An aspartate sat in the middle of this site, near the end of a helix, with hydrophobic side chains beside it and an arginine in the loop just beyond. It belonged to the target, a bacterial DUF2007 domain-containing protein, and the binder was an antibody Fv.

Target sequence: MNWRILAEDEQKVSEELVAVAVAYDDITAKLVQTYLIDHRVLTFTPEAPQVPLYPSIPQPIFIWVPLRKREEAVALLQELALNWAQEEAEEHA

Starting design: VH: EVQLQQSGPVLVKPGASVKISCKASGYLLNLFTMHWVRQSNGKSLEWIGRIIPHKGETSYKHNFKDKASLTVDKSSSTAYMELHSLTSEDSAVYYCARITLAYWGQGTTLTVSS VL: QAVVTQESALTTSPGETVTLTCRSSTGAVADDFMDNWVQEKPDHLFTGLIAGTDNRAPGVPARFSGSLIGDKAALTITGAQTEDEAIYFCALWIDELDVFGGGTKLTVL

In silico complex, binder last:
């Protein structure tokens, strides 16, 4: 998986939003965001830098949700992670 | 490369039931909802309901609660919509759609004719 | 019963910016109302463009963007192309139901 749920001490709060996950490519970030939206949790993604500092290094993409939805979002993401691992294991079996 | 392949067109008489299939291919198929939508007279879209495959949870528009039954066979990655007590007003093209309506099947034409 | 309203038709030209809107009869469109913007091309070819308010689906050109403008959801095409001529539907998630608008026919001349 090219994404992870942020640890509690990594979940920074800004202006009624909280970062709950990080992804390392745009396709993975959009998949995680779409899963949350599909389950009716708002998501936000910061705009990418116009020029990346290190073009060959993947830029972290933080996934923000409303602070009031943090617990629900983390529960959904834990469920996503579990099912994602099972799908990958069944694919290789 | 998400693809949704629906079963072929159906012609039935009023009062019949029909089961429309939607076979999904691609990655992570059981994590996202499958939506069902119809387009009547080639005009408006009407949402019928959704199913969350890995939970088995369903939601229906109120007028479809007794009309439609949504199921999934996870092992074949196939979703089904059964439609009951058909009338001519149910004649439409029926679509499955996935990943928040991003990917759509090719449609299944249902004709209910006396 | 909620009604979702869109412009019935809009005309634009190649290279121009056009904005389609989506209004709910129940009030201002909040971020958690927005489900998808969907494009219909000839012969019933349906494609989702924007999930939620602004989450562009994989493979959708960057000229398509979503936002909230005032009380409405909006789809903006920045630098319209002739292949963008299509019918555009919005779907809003209202009271546990997905409700489609009537669609906007976009003509690109």
């Amino acid at each position: 998986m090219n994404w992870r749920i942020l640890a509690e001490d990594e979940q920074k709060v800004s202006e009624e939003l909280v970062a709950v996950a990080v992804a390392y490519d745009d396709i993975t970030a959009k998949l995680v965001q779409t899963y949350l939206i599909d389950h009716r949790v708002l998501t936000f993604t910061p705009e990418a830098p116009q020029v990346p500092l290190y073009p060959s290094i993947p830029q972290p993409i933080f996934i923000w949700v409303p602070l009031r939805k943090r617990e629900e979002a983390v529960a959904l993401l834990q469920e996503l992670a579990l099912n994602w691992a099972q799908e990958e294991a069944e694919e290789h079996a | 490369e998400v693809q949704l392949q629906q079963s072929g067109p159906v012609l039935v008489k009023p009062g019949a039931s029909v089961k429309i299939s939607c076979k999904a291919s691609g990655y992570l198929l059981n994590l996202f909802t499958m939506h069902w939508v119809r387009q009547s007279n080639g005009k408006s879209l009407e949402w019928i309901g959704r199913i969350i495959p890995h939970k088995g949870e369903t939601s229906y528009k109120h007028n479809f609660k007794d009309k439609a039954s949504l199921t999934v066979d996870k092992s074949s990655s196939t979703a089904y919509m059964e439609l009951h007590s058909l009338t001519s007003e149910d004649s439409a093209v029926y679509y499955c759609a996935r990943i928040t309506l991003a990917y759509w099947g090719q449609g299944t034409t249902l004709t209910v004719s006396s | 019963q909620a009604v979702v309203t869109q412009e019935s038709a809009l005309t634009t030209s190649p290279g121009e910016t056009v904005t389609l809107t989506c209004r709910s009869s129940t009030g201002a469109v909040a971020d958690d109302f927005m489900d998808n913007w969907v494009q219909e091309k000839p012969d019933h070819l349906f494609t989702g463009l924007i999930a939620g308010t602004d989450n562009r689906a994989p493979g959708v050109p960057a000229r398509f963007s979503g936002s909230l403008i005032g009380d409405k959801a909006a789809l903006t095409i920045t630098g319209a192309q002739t292949e963008d001529e299509a019918i555009y539907f919005c779907a809003l998630w209202i009271d546990e139901l997905d409700v489609f608008g009537g669609g906007t026919k976009l003509t690109v001349l």

Binder residues are marked HC (heavy chain) or LC (light chain) and numbered sequentially along each chain; unmarked residues are the target's. All structures and outcomes were computed rather than measured, with each effect judged by comparing predicted interfaces.

At the start, HC T33 hydrogen-bonded to that aspartate, D38, through both backbone and side chain. HC F32 lay against target L31, T34, Y35 and D38, while the light chain reached R40 and L42. This design was the first lead.

## Trial 1: HC 27 and 28

HC Y27S with HC L28E was predicted to be tolerated, ranking level with the start, which remained the current lead. The tyrosine's hydrogen bond to W84 disappeared, as did the leucine's packing against W84 and E87. New contacts from HC T100 to D38 and HC L101 to T34 may have compensated.

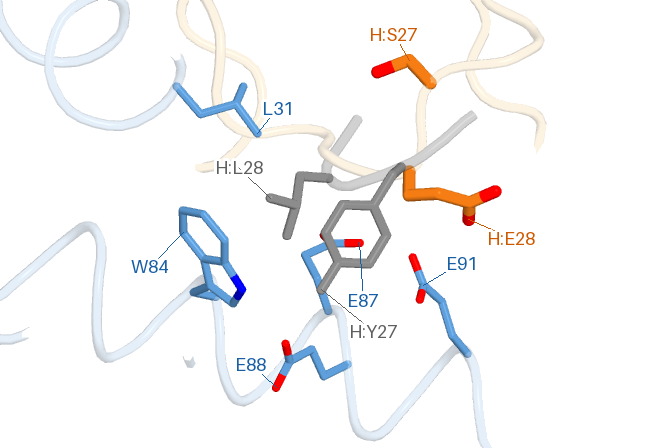
HC Y27S and HC L28E near W84, E87 and E88, with old side chains gray, new ones orange and target residues blue. Only one of the repeated predictions is pictured each time, with dashes for its possible hydrogen bonds; only those that persist from model to model count as bonds in the text.

## Trial 2: HC 32, 33 and 54, LC 55

The combination of HC F32L, HC T33I, HC H54R and LC N55K ranked worse. The pose shifted, HC L32 kept only T34 of the phenylalanine's partners, and LC 55 lost its hydrogen bond to T34. HC R54 formed salt bridges with E87 and E90, apparently too little to offset the losses.

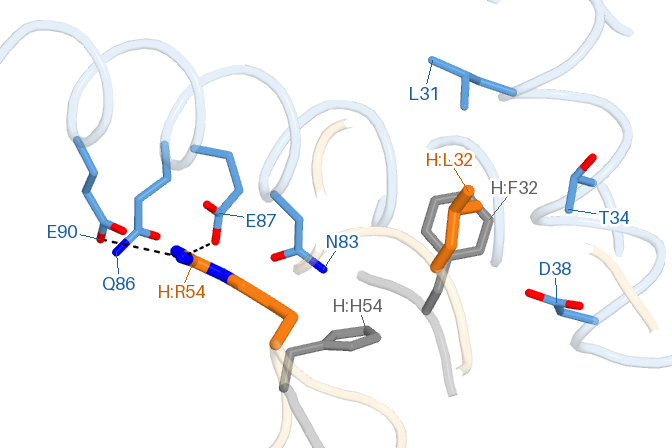
HC F32L and HC H54R with target L31, T34, D38, E87 and E90.

## Trial 3: HC 33 and 55

With HC T33N and HC K55L, the design was predicted to bind more weakly. Asparagine preserved the hydrogen bonding to D38, but leucine could not replace the lysine's salt bridge to E79. That lost charge pair was a plausible cause, though hydrogen bonds to W84 and T34 also went.

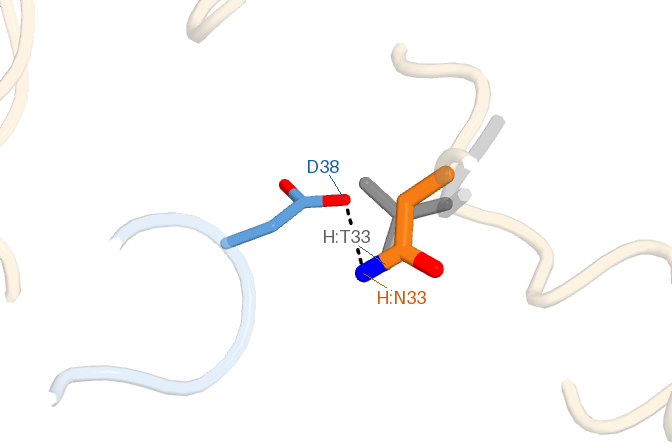
HC T33N beside D38.

## Trial 4: HC 33, LC 55

HC T33I and LC N55K were predicted to be harmless, leaving the current lead unchanged. Isoleucine kept the backbone hydrogen bond to D38 and traded the hydroxyl's bond for packing against D38 and H39. The lysine gave up the asparagine's contacts with T34 and I37 and only grazed T43.

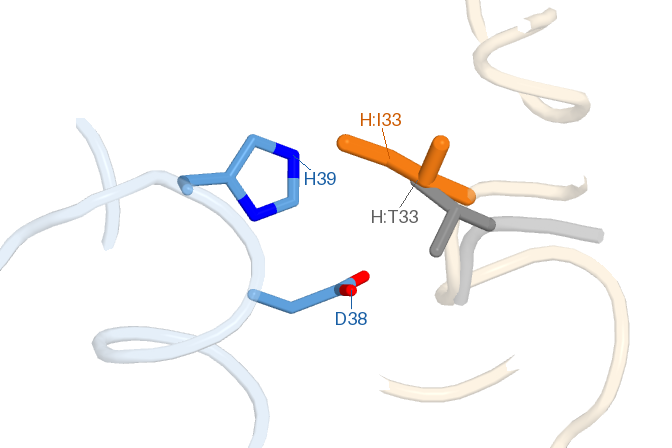
HC T33I beside D38 and H39.

## Trial 5: HC 32 and 100

Pairing HC F32V with HC T100S was predicted to be very damaging. The complex could not be modelled reliably, so no new contacts could be read. Both side chains became smaller, which may have left the helix around D38 poorly covered.

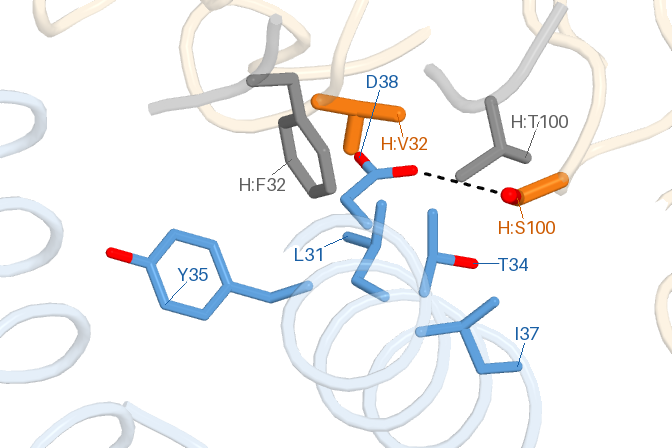
HC F32V and HC T100S with target L31, T34, Y35, I37 and D38.

## Trial 6: HC 30, LC 31

HC N30S plus LC D31S ranked about the same and was not kept. HC 30 went from no lasting contact to brushing E87, while LC 31 loosened its contact with L42. Neither original side chain seemed essential.

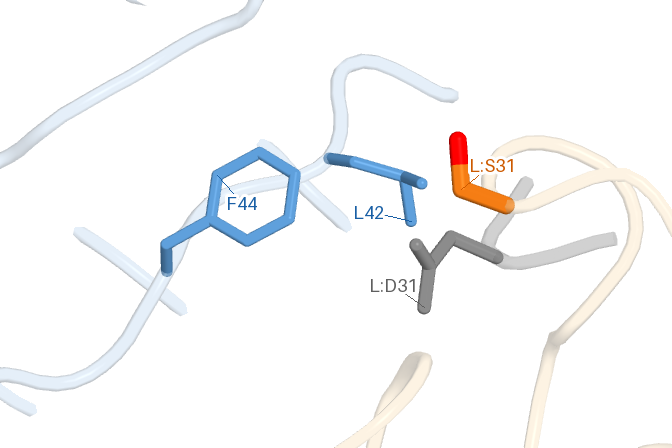
LC D31S near L42 and F44.

## Trial 7: HC 28 and 52

The variant carrying HC L28S and HC I52S was predicted to bind worse. HC 28 lost its packing against W84, and HC 52 its faint touch on H39. Trial 1 had shed the W84 contact without penalty, so the contacts did not clearly explain this result.

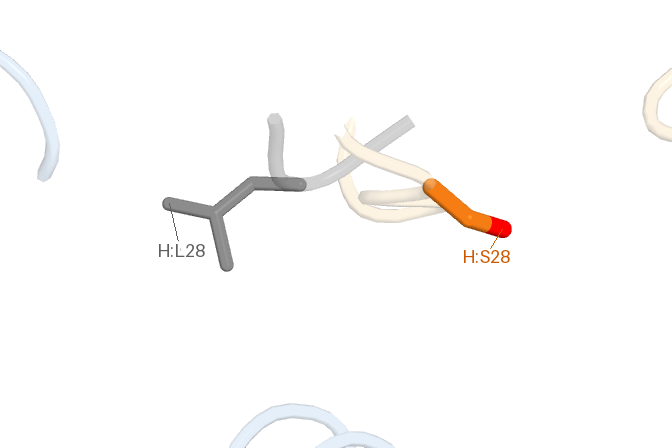
HC L28S, with the old binder laid onto the new pose and no target residue close enough to draw.

## Trial 8: HC 32 and 100

HC F32D together with HC T100F ranked far worse. No trustworthy pose emerged. An aspartate replacing the ring would bring negative charge to a partly hydrophobic patch beside D38, and phenylalanine might crowd HC 100, but both explanations were inferences.

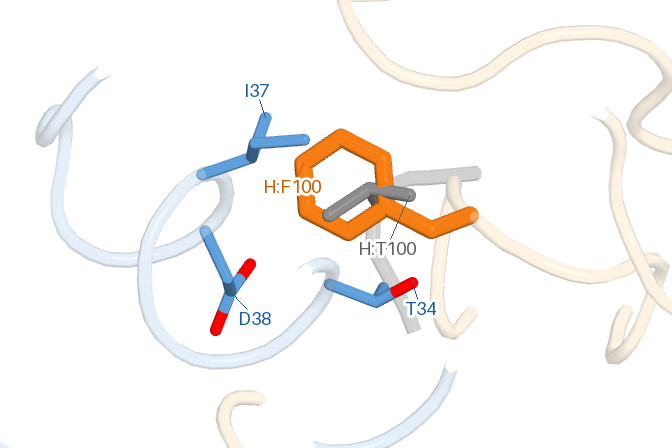
HC T100F, laid onto the earlier design's pose, with T34, I37 and D38.

## Trial 9: HC 57, LC 35

HC E57D and LC D35E were predicted to be helpful, and this variant became the current lead. Neither position held a stable target contact before or after. However, LC M34 now settled against I37, R40 and L42, while LC D32 left L42. The benefit was probably indirect, perhaps through an adjusted light-chain loop.

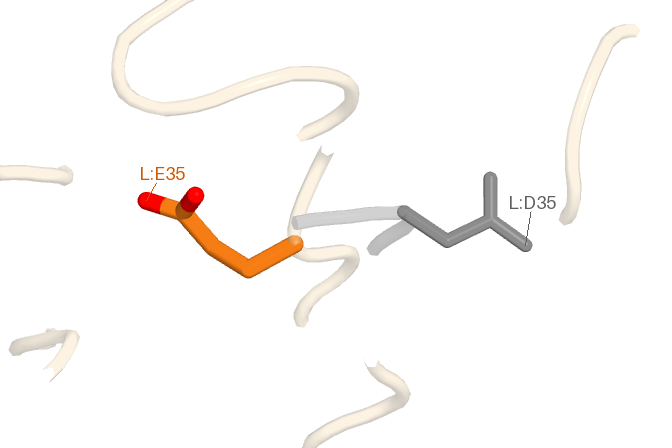
LC D35E, with the old binder laid onto the new pose and no target residue near enough to show.

## Trial 10: HC 33, LC 34

Adding HC T33I and LC M34F gave a design predicted to bind more tightly, and both were carried forward. The phenylalanine kept the methionine's partners and added V41, suggesting that a broad ring suited this loop. HC I33 retained the backbone bond to D38 and lay against D38 and H39. Neither mutation was tested alone.

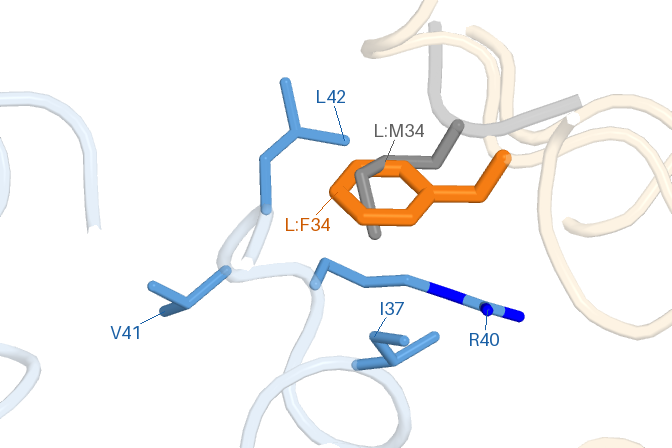
LC M34F with I37, R40, V41 and L42.

## Trial 11: HC 28, 31 and 32, LC 31

Together, HC L28S, HC L31F, HC F32L and LC D31E were predicted to be very harmful. HC 28 lost W84 and HC 32 lost Y35. HC F31 spread onto Y35 and L80, and LC E31 paired with R68, but these gains apparently could not replace the lost packing.

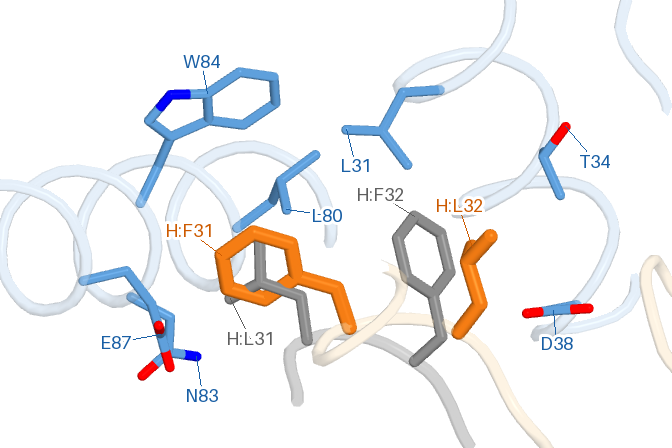
HC L31F and HC F32L with target L31, T34, L80, N83 and W84.

## Trial 12: LC 93 and 98

LC W93Y with LC D98Q ranked worse than the current lead. Tyrosine still rested against R40, but the salt bridge from LC D98 to R40 became a hydrogen bond from a neutral amide. The arginine may prefer a charged partner, a larger ring, or both.

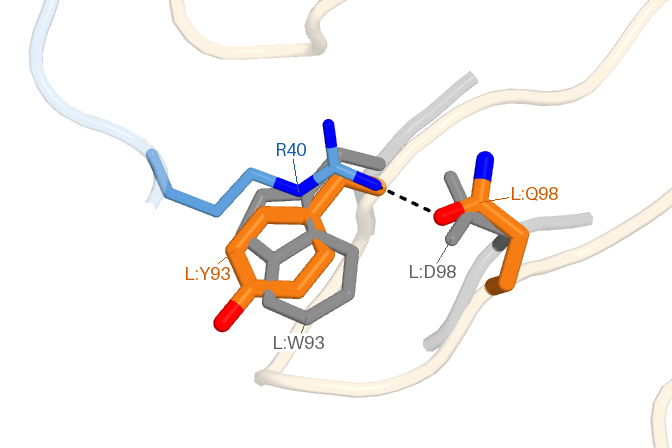
LC W93Y and LC D98Q around R40.

## Trial 13: HC 33, LC 34

After HC I33K and LC F34D, the design was predicted to bind far more weakly. The aspartate made none of the ring's contacts with I37, R40, V41 and L42. The lysine still reached D38 but left H39. Neither formed a salt bridge with the nearby opposite charge, so nonpolar packing seemed more valuable here.

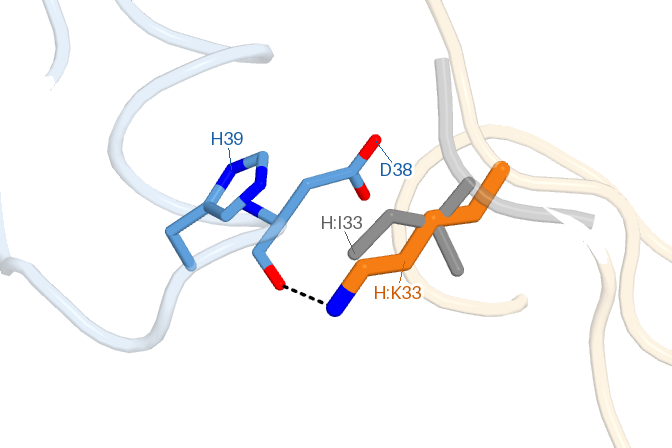
HC I33K beside D38 and H39.

## Trial 14: HC 32, LC 34

HC F32L combined with LC F34Q ranked far worse. The leucine no longer reached target L31, and the glutamine lost V41. Much of the contact pattern survived, suggesting that the size and nonpolar faces of the rings mattered, although their shares could not be separated.

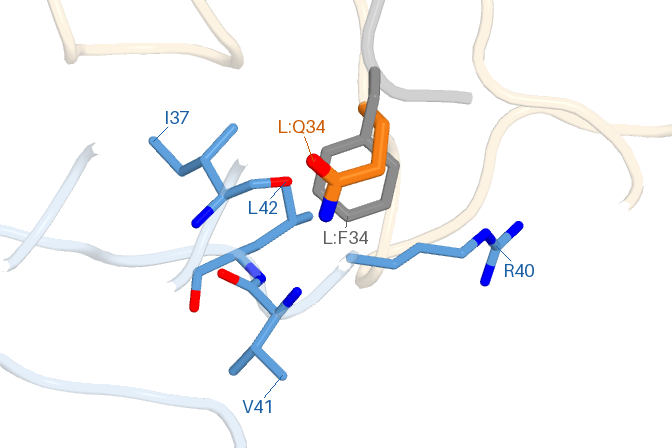
LC F34Q with I37, R40, V41 and L42.

## Trial 15: HC 31 and 52

HC L31F and HC I52Y were predicted to be tolerated, with no gain, so the current lead stood. HC F31 exchanged W84 and E87 for Y35 and a backbone hydrogen bond to H39. HC Y52 lay against H39 as isoleucine had. Both positions appeared to have room for a ring.

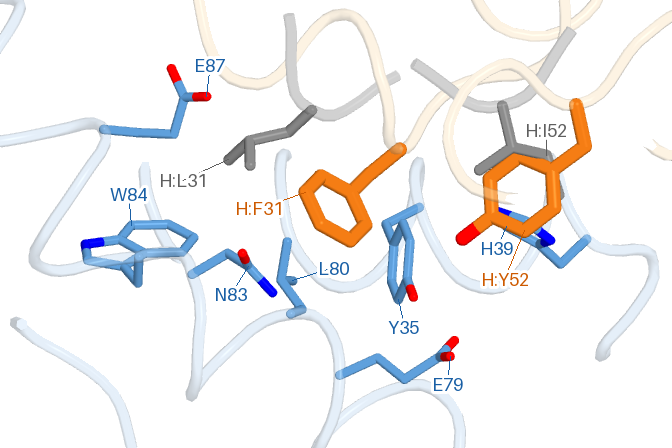
HC L31F and HC I52Y with Y35, H39, N83 and W84.

## Trial 16: HC 34, 99 and 100, LC 55

The set of HC M34V, HC I99V, HC T100I and LC N55K was predicted to be advantageous and joined the current lead. Like the threonine, HC I100 touched I37 and D38, but it hydrogen-bonded to D38 through its backbone. LC 55 swapped a hydrogen bond to K30 for packing against I37, HC V99 skimmed T34 and D38, and HC V34 stayed off the interface. Better nonpolar cover of I37 was one possible explanation.

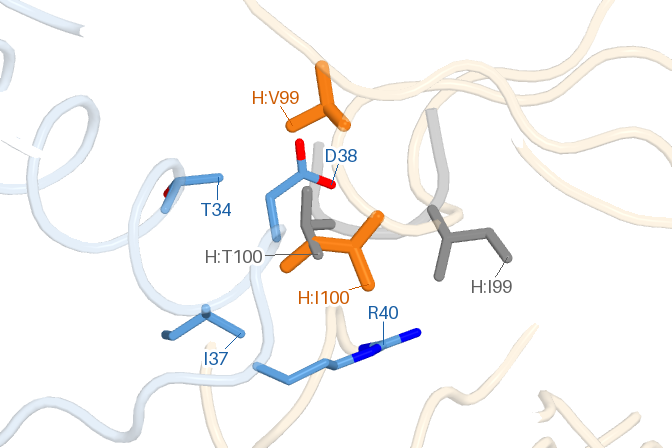
HC T100I and HC I99V with T34, I37, D38 and R40.

## Trial 17: HC 27 and 100

With HC Y27F and HC I100D, the design was predicted to bind far worse. HC D100 gained a salt bridge to R40 but lost I37 and sat close to D38, which probably repelled it. Lacking the hydroxyl, HC F27 traded a hydrogen bond to E88 for packing against W84, E88 and E91.

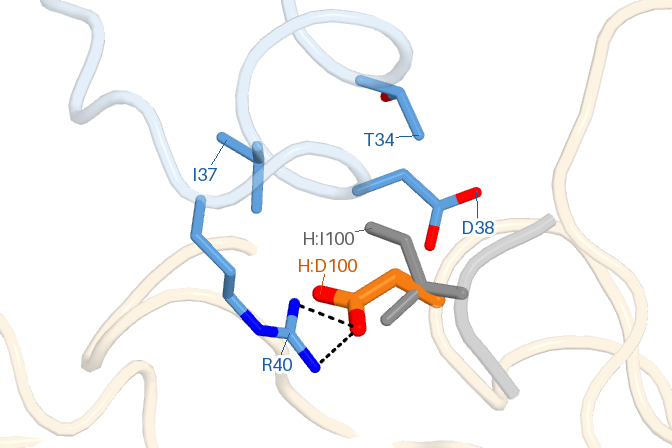
HC I100D with T34, I37, D38 and R40.

## Trial 18: HC 27 and 100

HC Y27E with HC I100R ranked worse. The arginine kept the packing against I37 and D38 but approached R40, while the glutamate lost the bond to E88 and lay near E91. Each mutation brought like charges together, a likely source of the penalty.

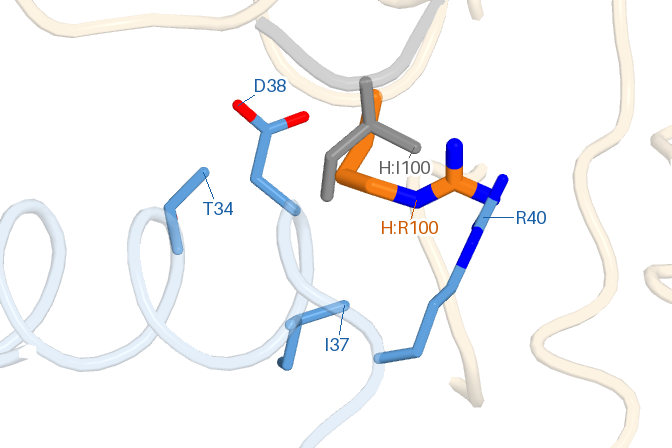
HC I100R with T34, I37, D38 and R40.

## What the predictions favored

The best design came from trial 16 and ranked far better than the start, with a confidently predicted interface. It carried HC T33I, HC M34V, HC E57D, HC I99V, HC T100I, LC M34F, LC D35E and LC N55K.

Final design: VH: EVQLQQSGPVLVKPGASVKISCKASGYLLNLFIVHWVRQSNGKSLEWIGRIIPHKGDTSYKHNFKDKASLTVDKSSSTAYMELHSLTSEDSAVYYCARVILAYWGQGTTLTVSS VL: QAVVTQESALTTSPGETVTLTCRSSTGAVADDFFENWVQEKPDHLFTGLIAGTDKRAPGVPARFSGSLIGDKAALTITGAQTEDEAIYFCALWIDELDVFGGGTKLTVL

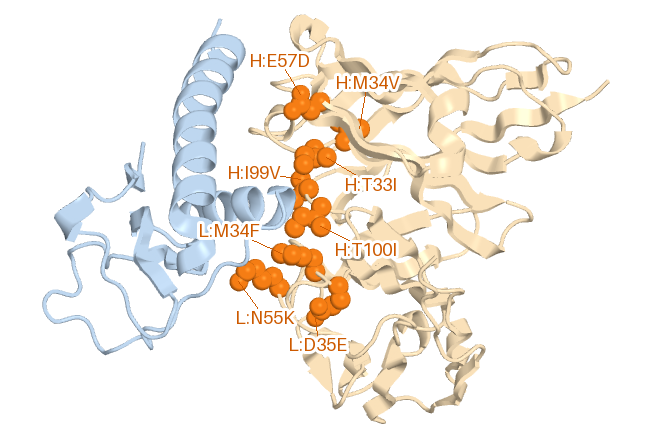
The final complex, with the target pale blue, the binder pale orange and side chains that differ from the start as orange spheres.

The predictions favored meeting D38 with backbone hydrogen bonds from HC 33 and HC 100, whose isoleucine side chains covered H39 and I37. They also favored phenylalanine on each side, at HC 32 against target L31, T34 and Y35, and at LC 34 against I37 and the loop from R40 to L42. Charge fitted best where it had a clear partner, as with HC K55 opposite E79, and LC D98 alongside LC W93 at R40.

HC 27, 28, 30 and 31 and LC 31 were more forgiving in some combinations. The changes to avoid, though all were tried alongside other mutations, were replacing either phenylalanine, removing those salt bridges, and placing a charge at HC 33 or HC 100. At HC 100, which lay close to both D38 and R40, either sign met a like charge.